# Editing a nanobody against an Acinetobacter vivianii DUF6984 protein

The binder covers a patch of beta strands and neighboring loops on the DUF6984 domain-containing protein of Acinetobacter vivianii, where aromatic and aliphatic side chains sit among several aspartates. All structures and binding changes here are a computational model's predictions, not observations.

Target: MKRLLKSGEKDFIFSMLDKINRKDYLSKIFDLVYVNEANDGGMGGLTFFIENNSDFDRSFGEVLVSVEFYDFDKIKVIATLNLDNKNQLYELDIFKVDFSPLSHPLDNSYRIERILD

Starting nanobody: QVQLVESGGGSVQAGGSLRLSCAASGSGFKIITMGWFRQAPGKEREGVAALDIGDGHAYYADSVKGRFTVSLDNAKNTVYLQMNSLKPEDTALYYCAALVIRRNSTLRGRYYSYWGQGTQVTVSA

Co-folded model of the target and the binder:
Amino acid sequence: MKRLLKSGEKDFIFSMLDKINRKDYLSKIFDLVYVNEANDGGMGGLTFFIENNSDFDRSFGEVLVSVEFYDFDKIKVIATLNLDNKNQLYELDIFKVDFSPLSHPLDNSYRIERILD
Amino acid sequence: QVQLVESGGGSVQAGGSLRLSCAASGSGFKIITMGWFRQAPGKEREGVAALDIGDGHAYYADSVKGRFTVSLDNAKNTVYLQMNSLKPEDTALYYCAALVIRRNSTLRGRYYSYWGQGTQVTVSA
């Protein structure tokens, strides 16, 4: 289940961070980032692993950014990037509003429509 | 926590109708969407219908358009799925789901999804 972050996933997360001018989270980390895929029914959510840290001490800290885009079936999708209690990347949550799987792997073919409050 | 309680599943002959209900309960959240997806054995799950609570926009899978209608009783936080002109290919386990936002002690709200346990719909020829 644990795997490397895919290049498309990295590119999409770059796009999210670019919207809030916070690319600093990406420039140092993403070449060697491991993830688990969320048990979300194929919506594309991820949990980030931090090398050399115990996951026992990690918990949700804050929401960094939420964005809206549309899947190829024209269904709204909300993507949220969360930080842990030590201000490090924690999760990418993907919520498709009809609860169906994401129809295409997450990448820059998806266009971010707007930032959500 | 949010709890989803489903009802209305069962068996029906082709051409018949069923109405599913899903009630959301709990506190400290705002519902963004409520809806339905289904999964038949050996198939990927698919969205069936959903309702965006904020703007009232309803989403339907192409396979159910014109036959199924999603609606909301906002006072009861209950979504309904009226299923008309049922076909054998509509046979599946139907799940209610809700996307909510909670604003605990954080500056921005956090999104969560909750799923029901599923209710079987069986359509015989």
């Amino acid at each position: 289940m644990k795997r490397l972050l895919k290049s498309g996933e990295k590119d999409f997360i770059f796009s999210m961070l670019d919207k809030i001018n916070r690319k600093d989270y990406l420039s140092k980390i993403f070449d060697l980032v491991y993830v688990n895929e969320a048990n979300d029914g194929g919506m594309g959510g991820l949990t980030f692993f931090i090398e050399n840290n115990s996951d026992f001490d990690r918990s949700f800290g804050e929401v960094l950014v939420s964005v809206e885009f549309y899947d190829f079936d024209k269904i709204k999708v909300i993507a949220t990037l969360n930080l842990d209690n030590k201000n490090q990347l924690y999760e990418l949550d993907i919520f498709k509003v009809d609860f169906s799987p994401l129809s295409h792997p997450l990448d820059n073919s998806y266009r971010i429509e707007r930032i959500l409050d | 926590q949010v709890q989803l309680v489903e009802s209305g599943g069962g068996s029906v002959q082709a051409g018949g109708s069923l109405r599913l209900s899903c009630a959301a309960s709990g506190s400290g959240f705002k519902i963004i969407t409520m809806g339905w997806f289904r999964q038949a054995p050996g198939k990927e799950r698919e969205g069936v219908a959903a309702l965006d609570i904020g703007d009232g926009h309803a989403y339907y899978a192409d396979s159910v358009k014109g036959r199924f209608t999603v609606s909301l009783d906002n006072a009861k936080n209950t979504v309904y799925l009226q299923m008309n002109s049922l076909k054998p290919e509509d046979t599946a386990l139907y799940y209610c789901a809700a996307l909510v936002i909670r604003r605990n002690s954080t500056l921005r709200g956090r999104y969560y999804s909750y799923w029901g346990q599923g209710t079987q719909v069986t359509v015989s020829a």

Numbering runs sequentially along each chain, without an antibody scheme. Each variant is built on, and compared with, the working design: the best so far, initially the starting nanobody.

## G109S

Gly109 in the binder's CDR3 only grazes target Val63 and Asp117. With serine, predicted binding is far weaker. No reliable pose emerges, and such faint original contacts do not explain the loss.

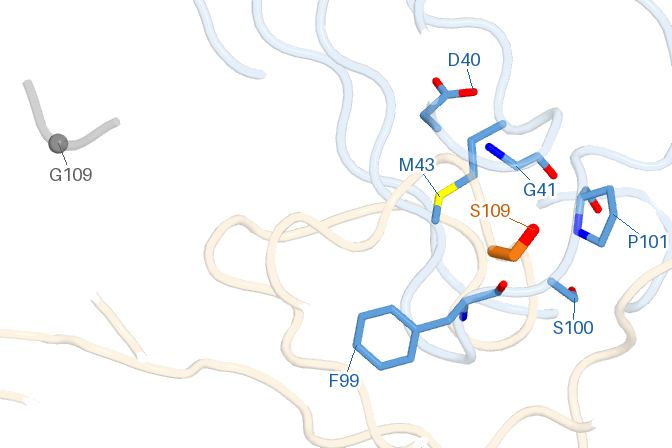
G109S overlaid on the earlier pose, with the old residue gray, the new one orange, and target residues including Asp40, Met43 and Phe99 blue. The close-ups each come from a single predicted structure, whose polar contacts are dashed; a bond that most other predictions lack is treated as absent in the text.

## Y111H

CDR3 Tyr111 rests against target Ile78 and Phe95. Predicted affinity falls sharply with histidine. The binder cannot be placed with confidence; a smaller, more polar ring probably suits these hydrophobic neighbors poorly.

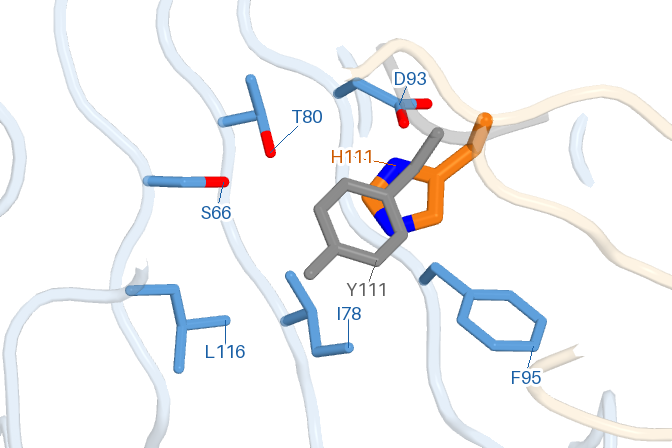
Y111H near target Ile78, Phe95 and Leu116.

## Y59W+L99V

Tyr59 in CDR2 contacts target Ile75 and Val97, while Leu99 in CDR3 meets target Phe95 and Phe99. This variant is predicted to bind much worse. Its pose is uncertain, and either tryptophan's bulk or valine's shorter reach could be responsible.

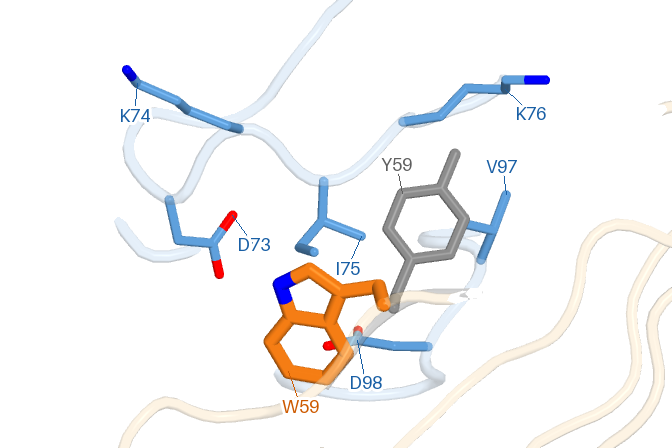
Y59W overlaid on the earlier pose, near target Ile75, Val97 and Asp98.

## Y111F

This edit removes the hydroxyl from binder Tyr111, whose ring contacts target Ile78 and Phe95. Predicted binding is reduced. Phenylalanine keeps both partners and adds target Leu116, while binder Thr106 reaches target Glu62. The hydroxyl seems useful, although the contacts do not show why.

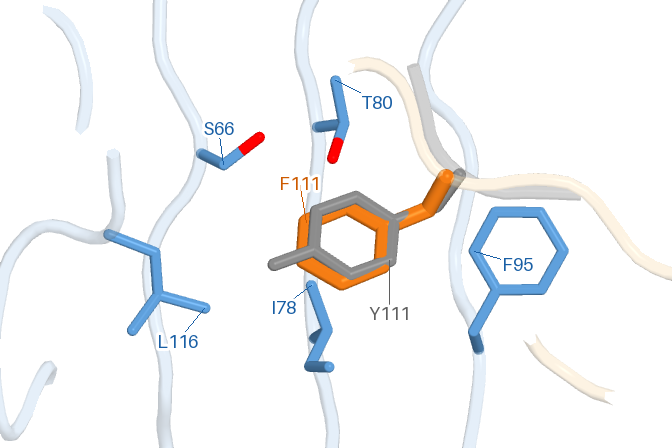
Y111F among target Ser66, Ile78, Phe95 and Leu116.

## A97S

Ala97, at the base of CDR3, sits against target Phe99. Serine makes predicted binding weaker. The contact survives, so the likely cost is placing a polar hydroxyl beside a nonpolar ring.

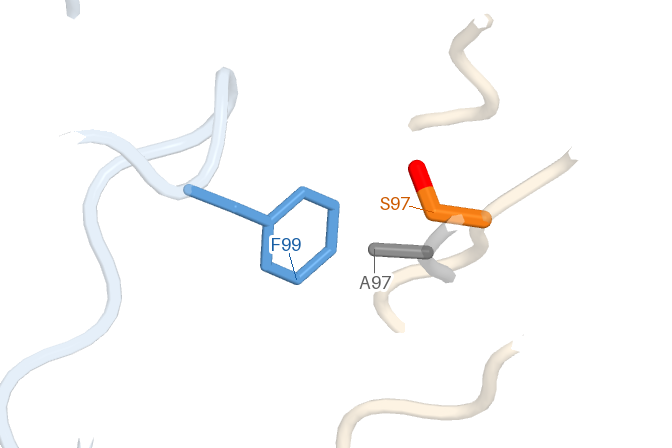
A97S beside target Phe99.

## R108S

CDR3 Arg108 leans on target Val63. Predicted affinity falls with serine. The short side chain only brushes target Leu116 and Asp117, suggesting that arginine's length provides useful packing in this pose.

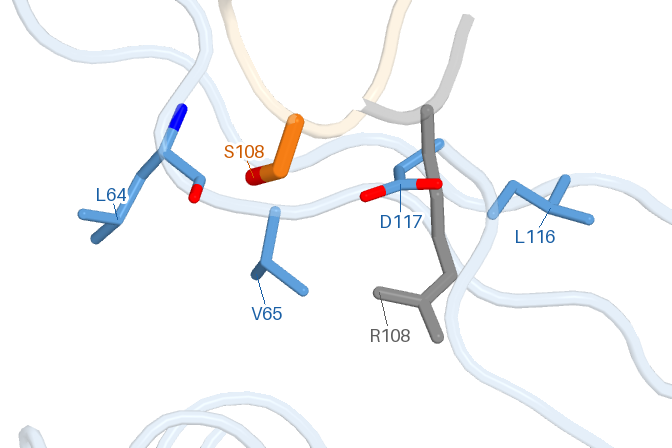
R108S near target Leu116 and Asp117, with the old binder overlaid on the new pose.

## L99R+Y112G

In CDR3, Leu99 contacts target Phe95 and Phe99, and Tyr112 skims that same Phe95. Predicted binding is greatly reduced. Arg99 keeps Phe95 and forms a salt bridge with target Asp93, but loses Phe99; Gly112 has no lasting contact. Binder Thr33 and Ser113 also lose target Val97 and Phe95, respectively. The salt bridge apparently cannot repay the lost packing, though neither edit is isolated.

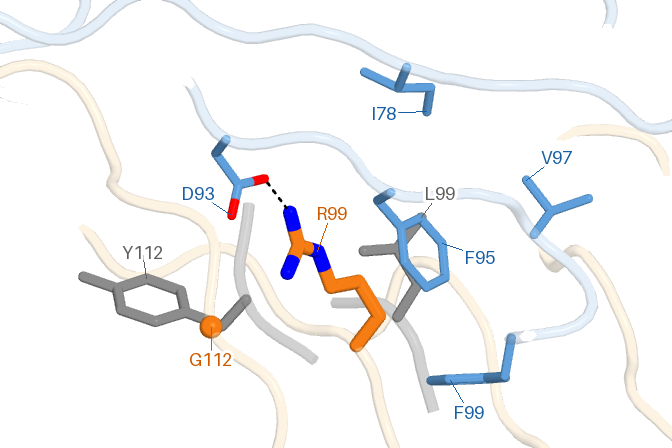
L99R+Y112G near target Asp93, Phe95 and Phe99.

## I53V+R110Y

CDR2 Ile53 has no stable target partner. CDR3 Arg110 lies against target Phe60 and Val63 and forms a salt bridge with Glu91. Predicted binding is improved, and both edits enter the working design. Val53 still lacks a partner, and Tyr110 keeps only Val63. These contacts do not explain the gain; CDR3 may settle differently, but neither edit can take sole credit.

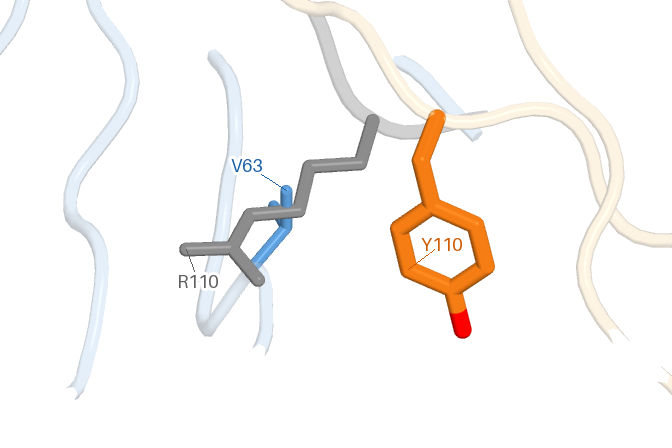
R110Y beside target Val63, with the old binder overlaid on the new pose.

## L99G

Binder Leu99 now nestles against target Ile78 and Phe95. Without its side chain, predicted affinity falls steeply. No dependable pose remains, plausibly because glycine leaves a hydrophobic gap and loosens the loop.

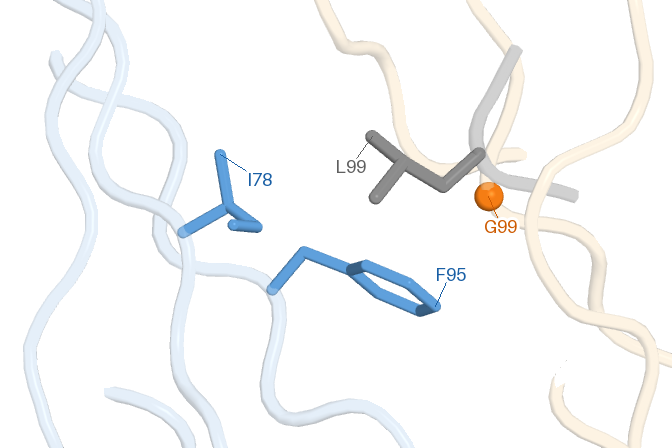
L99G beside target Ile78 and Phe95.

## L99P

Proline replaces the same leucine over target Ile78 and Phe95. The variant is predicted to bind far worse. Its placement is unresolved; proline lacks leucine's reach and may also distort the backbone.

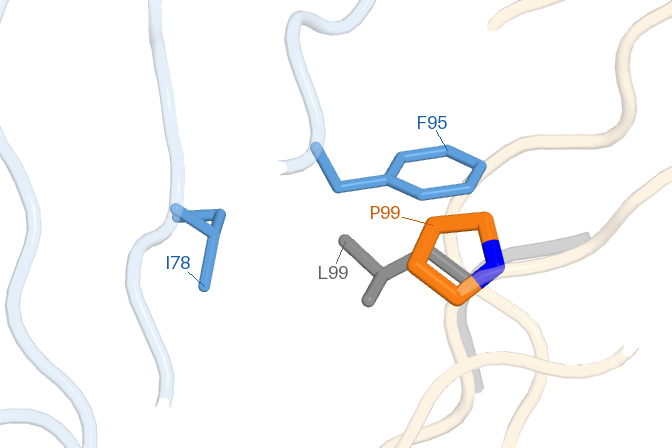
L99P overlaid on the earlier pose, beside target Ile78 and Phe95.

## T33W+S113D

CDR1 Thr33 hydrogen-bonds to the backbone of target Val97, CDR3 Ser113 hydrogen-bonds to target Asp93, and both touch target Phe95. Predicted binding is much weaker. In a different pose, Trp33 contacts target Ile78, Phe95 and Val97, while Asp113 has no steady partner. Tryptophan may displace the binder, aspartate may repel Asp93, or both.

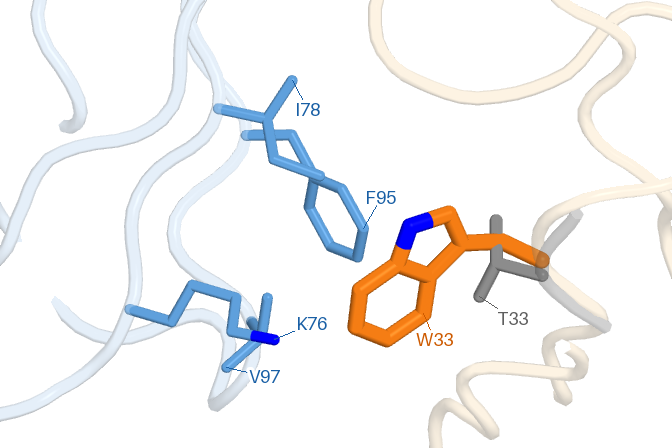
T33W near target Ile78, Phe95 and Val97, with the old binder overlaid on the new pose.

## S113H

Binder Ser113, bonded to target Asp93 and touching Phe95, now changes alone. Predicted binding is reduced. Histidine preserves both interactions and presses against Asp93, while binder Thr33 gains target Phe99 but loses its bond to Val97. Accommodating the larger ring probably disturbs the surrounding fit.

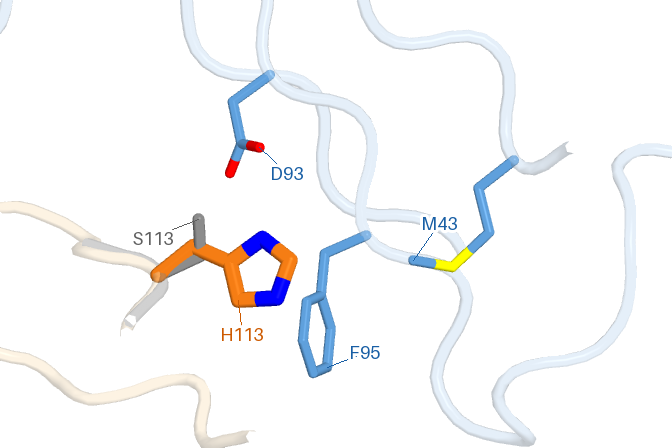
S113H near target Met43, Asp93 and Phe95.

## R108S+Y111F

Here binder Arg108 only grazes target Asp117, while Tyr111 contacts target Ser66, Ile78 and Leu116. Predicted affinity falls. Ser108 makes no lasting contact, and Phe111 keeps Ile78 and Leu116 but loses Ser66. The missing hydroxyl may matter, although each edit was also unfavorable alone in the starting design.

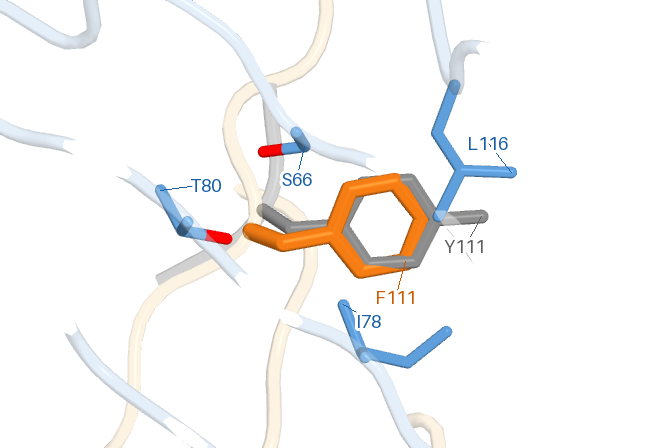
Y111F among target Ser66, Ile78, Thr80 and Leu116.

## L99Y+Y111H

Binder Leu99 touches target Ile78 and Phe95; binder Tyr111 touches target Ser66, Ile78 and Leu116. Changing both leaves predicted binding far weaker. The pose shifts, with Tyr99 retaining only Phe95. His111 contacts target Ile94 and Phe95 and hydrogen-bonds to Asp93 and the Ile94 backbone.

Binder Asp52 gains a salt bridge with target Lys76, but binder Thr33, Phe37 and Gln39 lose their respective links to target Val97, Met43 and Asn39. The new polar bonds seem a poor exchange for these and the packing on Ile78.

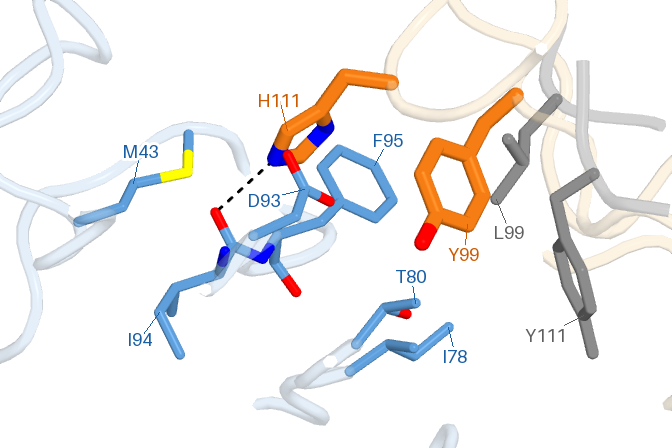
L99Y+Y111H near target Ile78, Asp93, Ile94 and Phe95, with the old binder overlaid on the new pose.

## G109S+S113A

Binder Gly109 now shares a backbone-to-backbone hydrogen bond with target Asp117, while Ser113 engages target Asp93 and Phe95. The variant is predicted to bind worse. Ser109 merely brushes Asp117, and Ala113 keeps only Phe95. Either lost hydrogen bond could account for this.

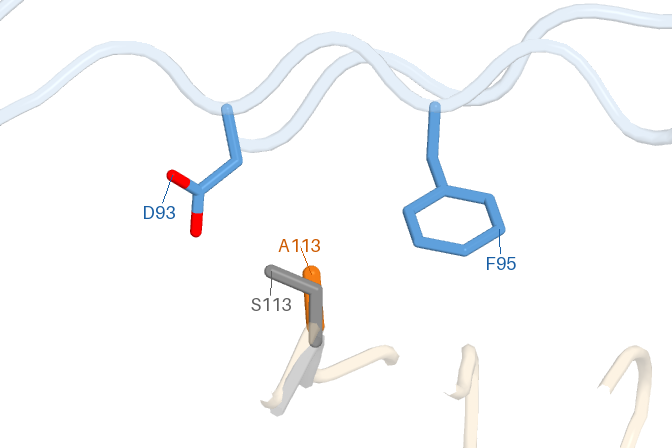
S113A beside target Asp93 and Phe95.

## Y112R

CDR3 Tyr112 now lies against target Phe60 and Val63. Predicted affinity rises with arginine, which joins the working design. Arg112 keeps Phe60, and binder Ser113 adds a hydrogen bond from its backbone to target Asp93. Binder Thr33 trades its bond to target Val97 for contact with Phe99. A positive charge may suit the nearby Asp93, though no salt bridge appears.

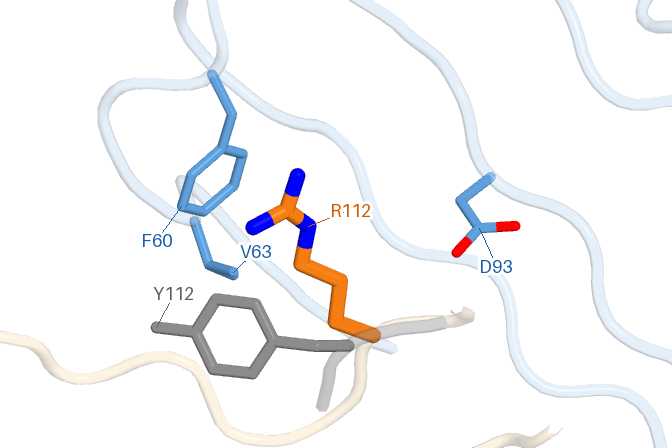
Y112R near target Phe60, Val63 and Asp93.

## A98W

CDR3 Ala98 makes only glancing contact with target Phe95. With tryptophan, predicted binding is greatly reduced. The large ring still hardly reaches Phe95; binder Tyr111 gains target Ser66, but Ser113 loses its backbone bond to target Asp93. The bulk probably disturbs the loop.

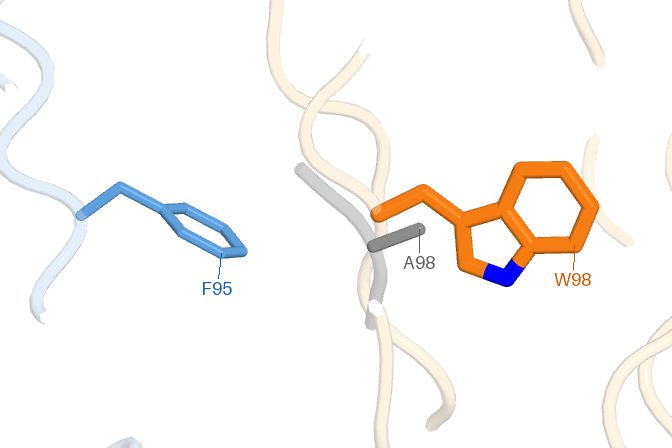
A98W beside target Phe95.

## G109S

In the current working design, binder Gly109 has no persistent target contact. Predicted binding is essentially unchanged with serine, and the edit is not kept. Ser109 skims target Leu116 and Asp117, while binder Thr33 loses target Phe99. Given its large penalty in the starting design, this edit's effect likely depends on the surrounding loop.

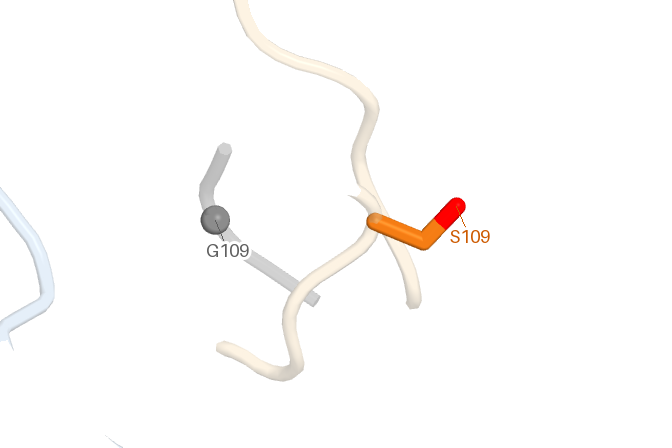
G109S, with the old binder overlaid on the new pose and no target residue close enough to draw.

## What this target wants from a binder

The best design is I53V+R110Y+Y112R, which is predicted to bind far better than the start.

Final nanobody: QVQLVESGGGSVQAGGSLRLSCAASGSGFKIITMGWFRQAPGKEREGVAALDVGDGHAYYADSVKGRFTVSLDNAKNTVYLQMNSLKPEDTALYYCAALVIRRNSTLRGYYRSYWGQGTQVTVSA

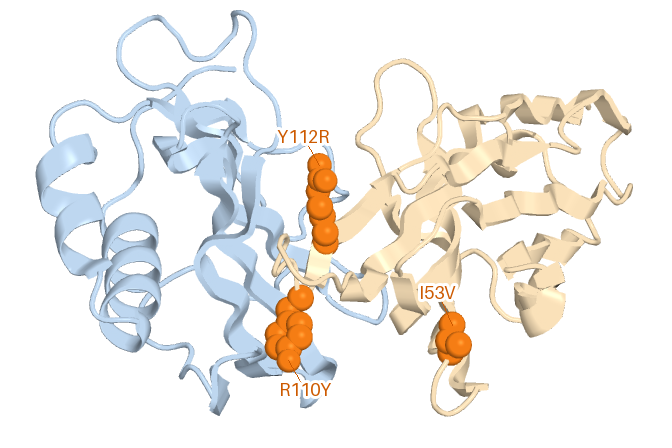
The final complex, with the target pale blue, the binder pale orange and the changed side chains as orange spheres.

The predictions favor hydrophobic cover for target Ile78, Phe95 and Phe99. Binder Leu99 spans the first two, and every variant replacing it fares much worse, though only glycine and proline are tested alone. Binder position 111, over target Ile78 and Leu116, prefers tyrosine to phenylalanine or histidine. Against target Phe99, binder position 97 prefers nonpolar alanine to serine.

Around target Asp93, they favor a small hydrogen-bonding serine at binder position 113, and arginine over tyrosine at 112. Val53 and Tyr110 are supported only as a pair. The framework adds contacts that no edit tests directly: Phe37 with target Met43 and Phe99, Gln39 and Arg45 with target Asn39, and Trp115 with target Asp40.

The predictions argue against bulk at binder positions 98 and 113, shortening Arg108 to serine, and giving up central hydrophobic packing for extra salt bridges or hydrogen bonds.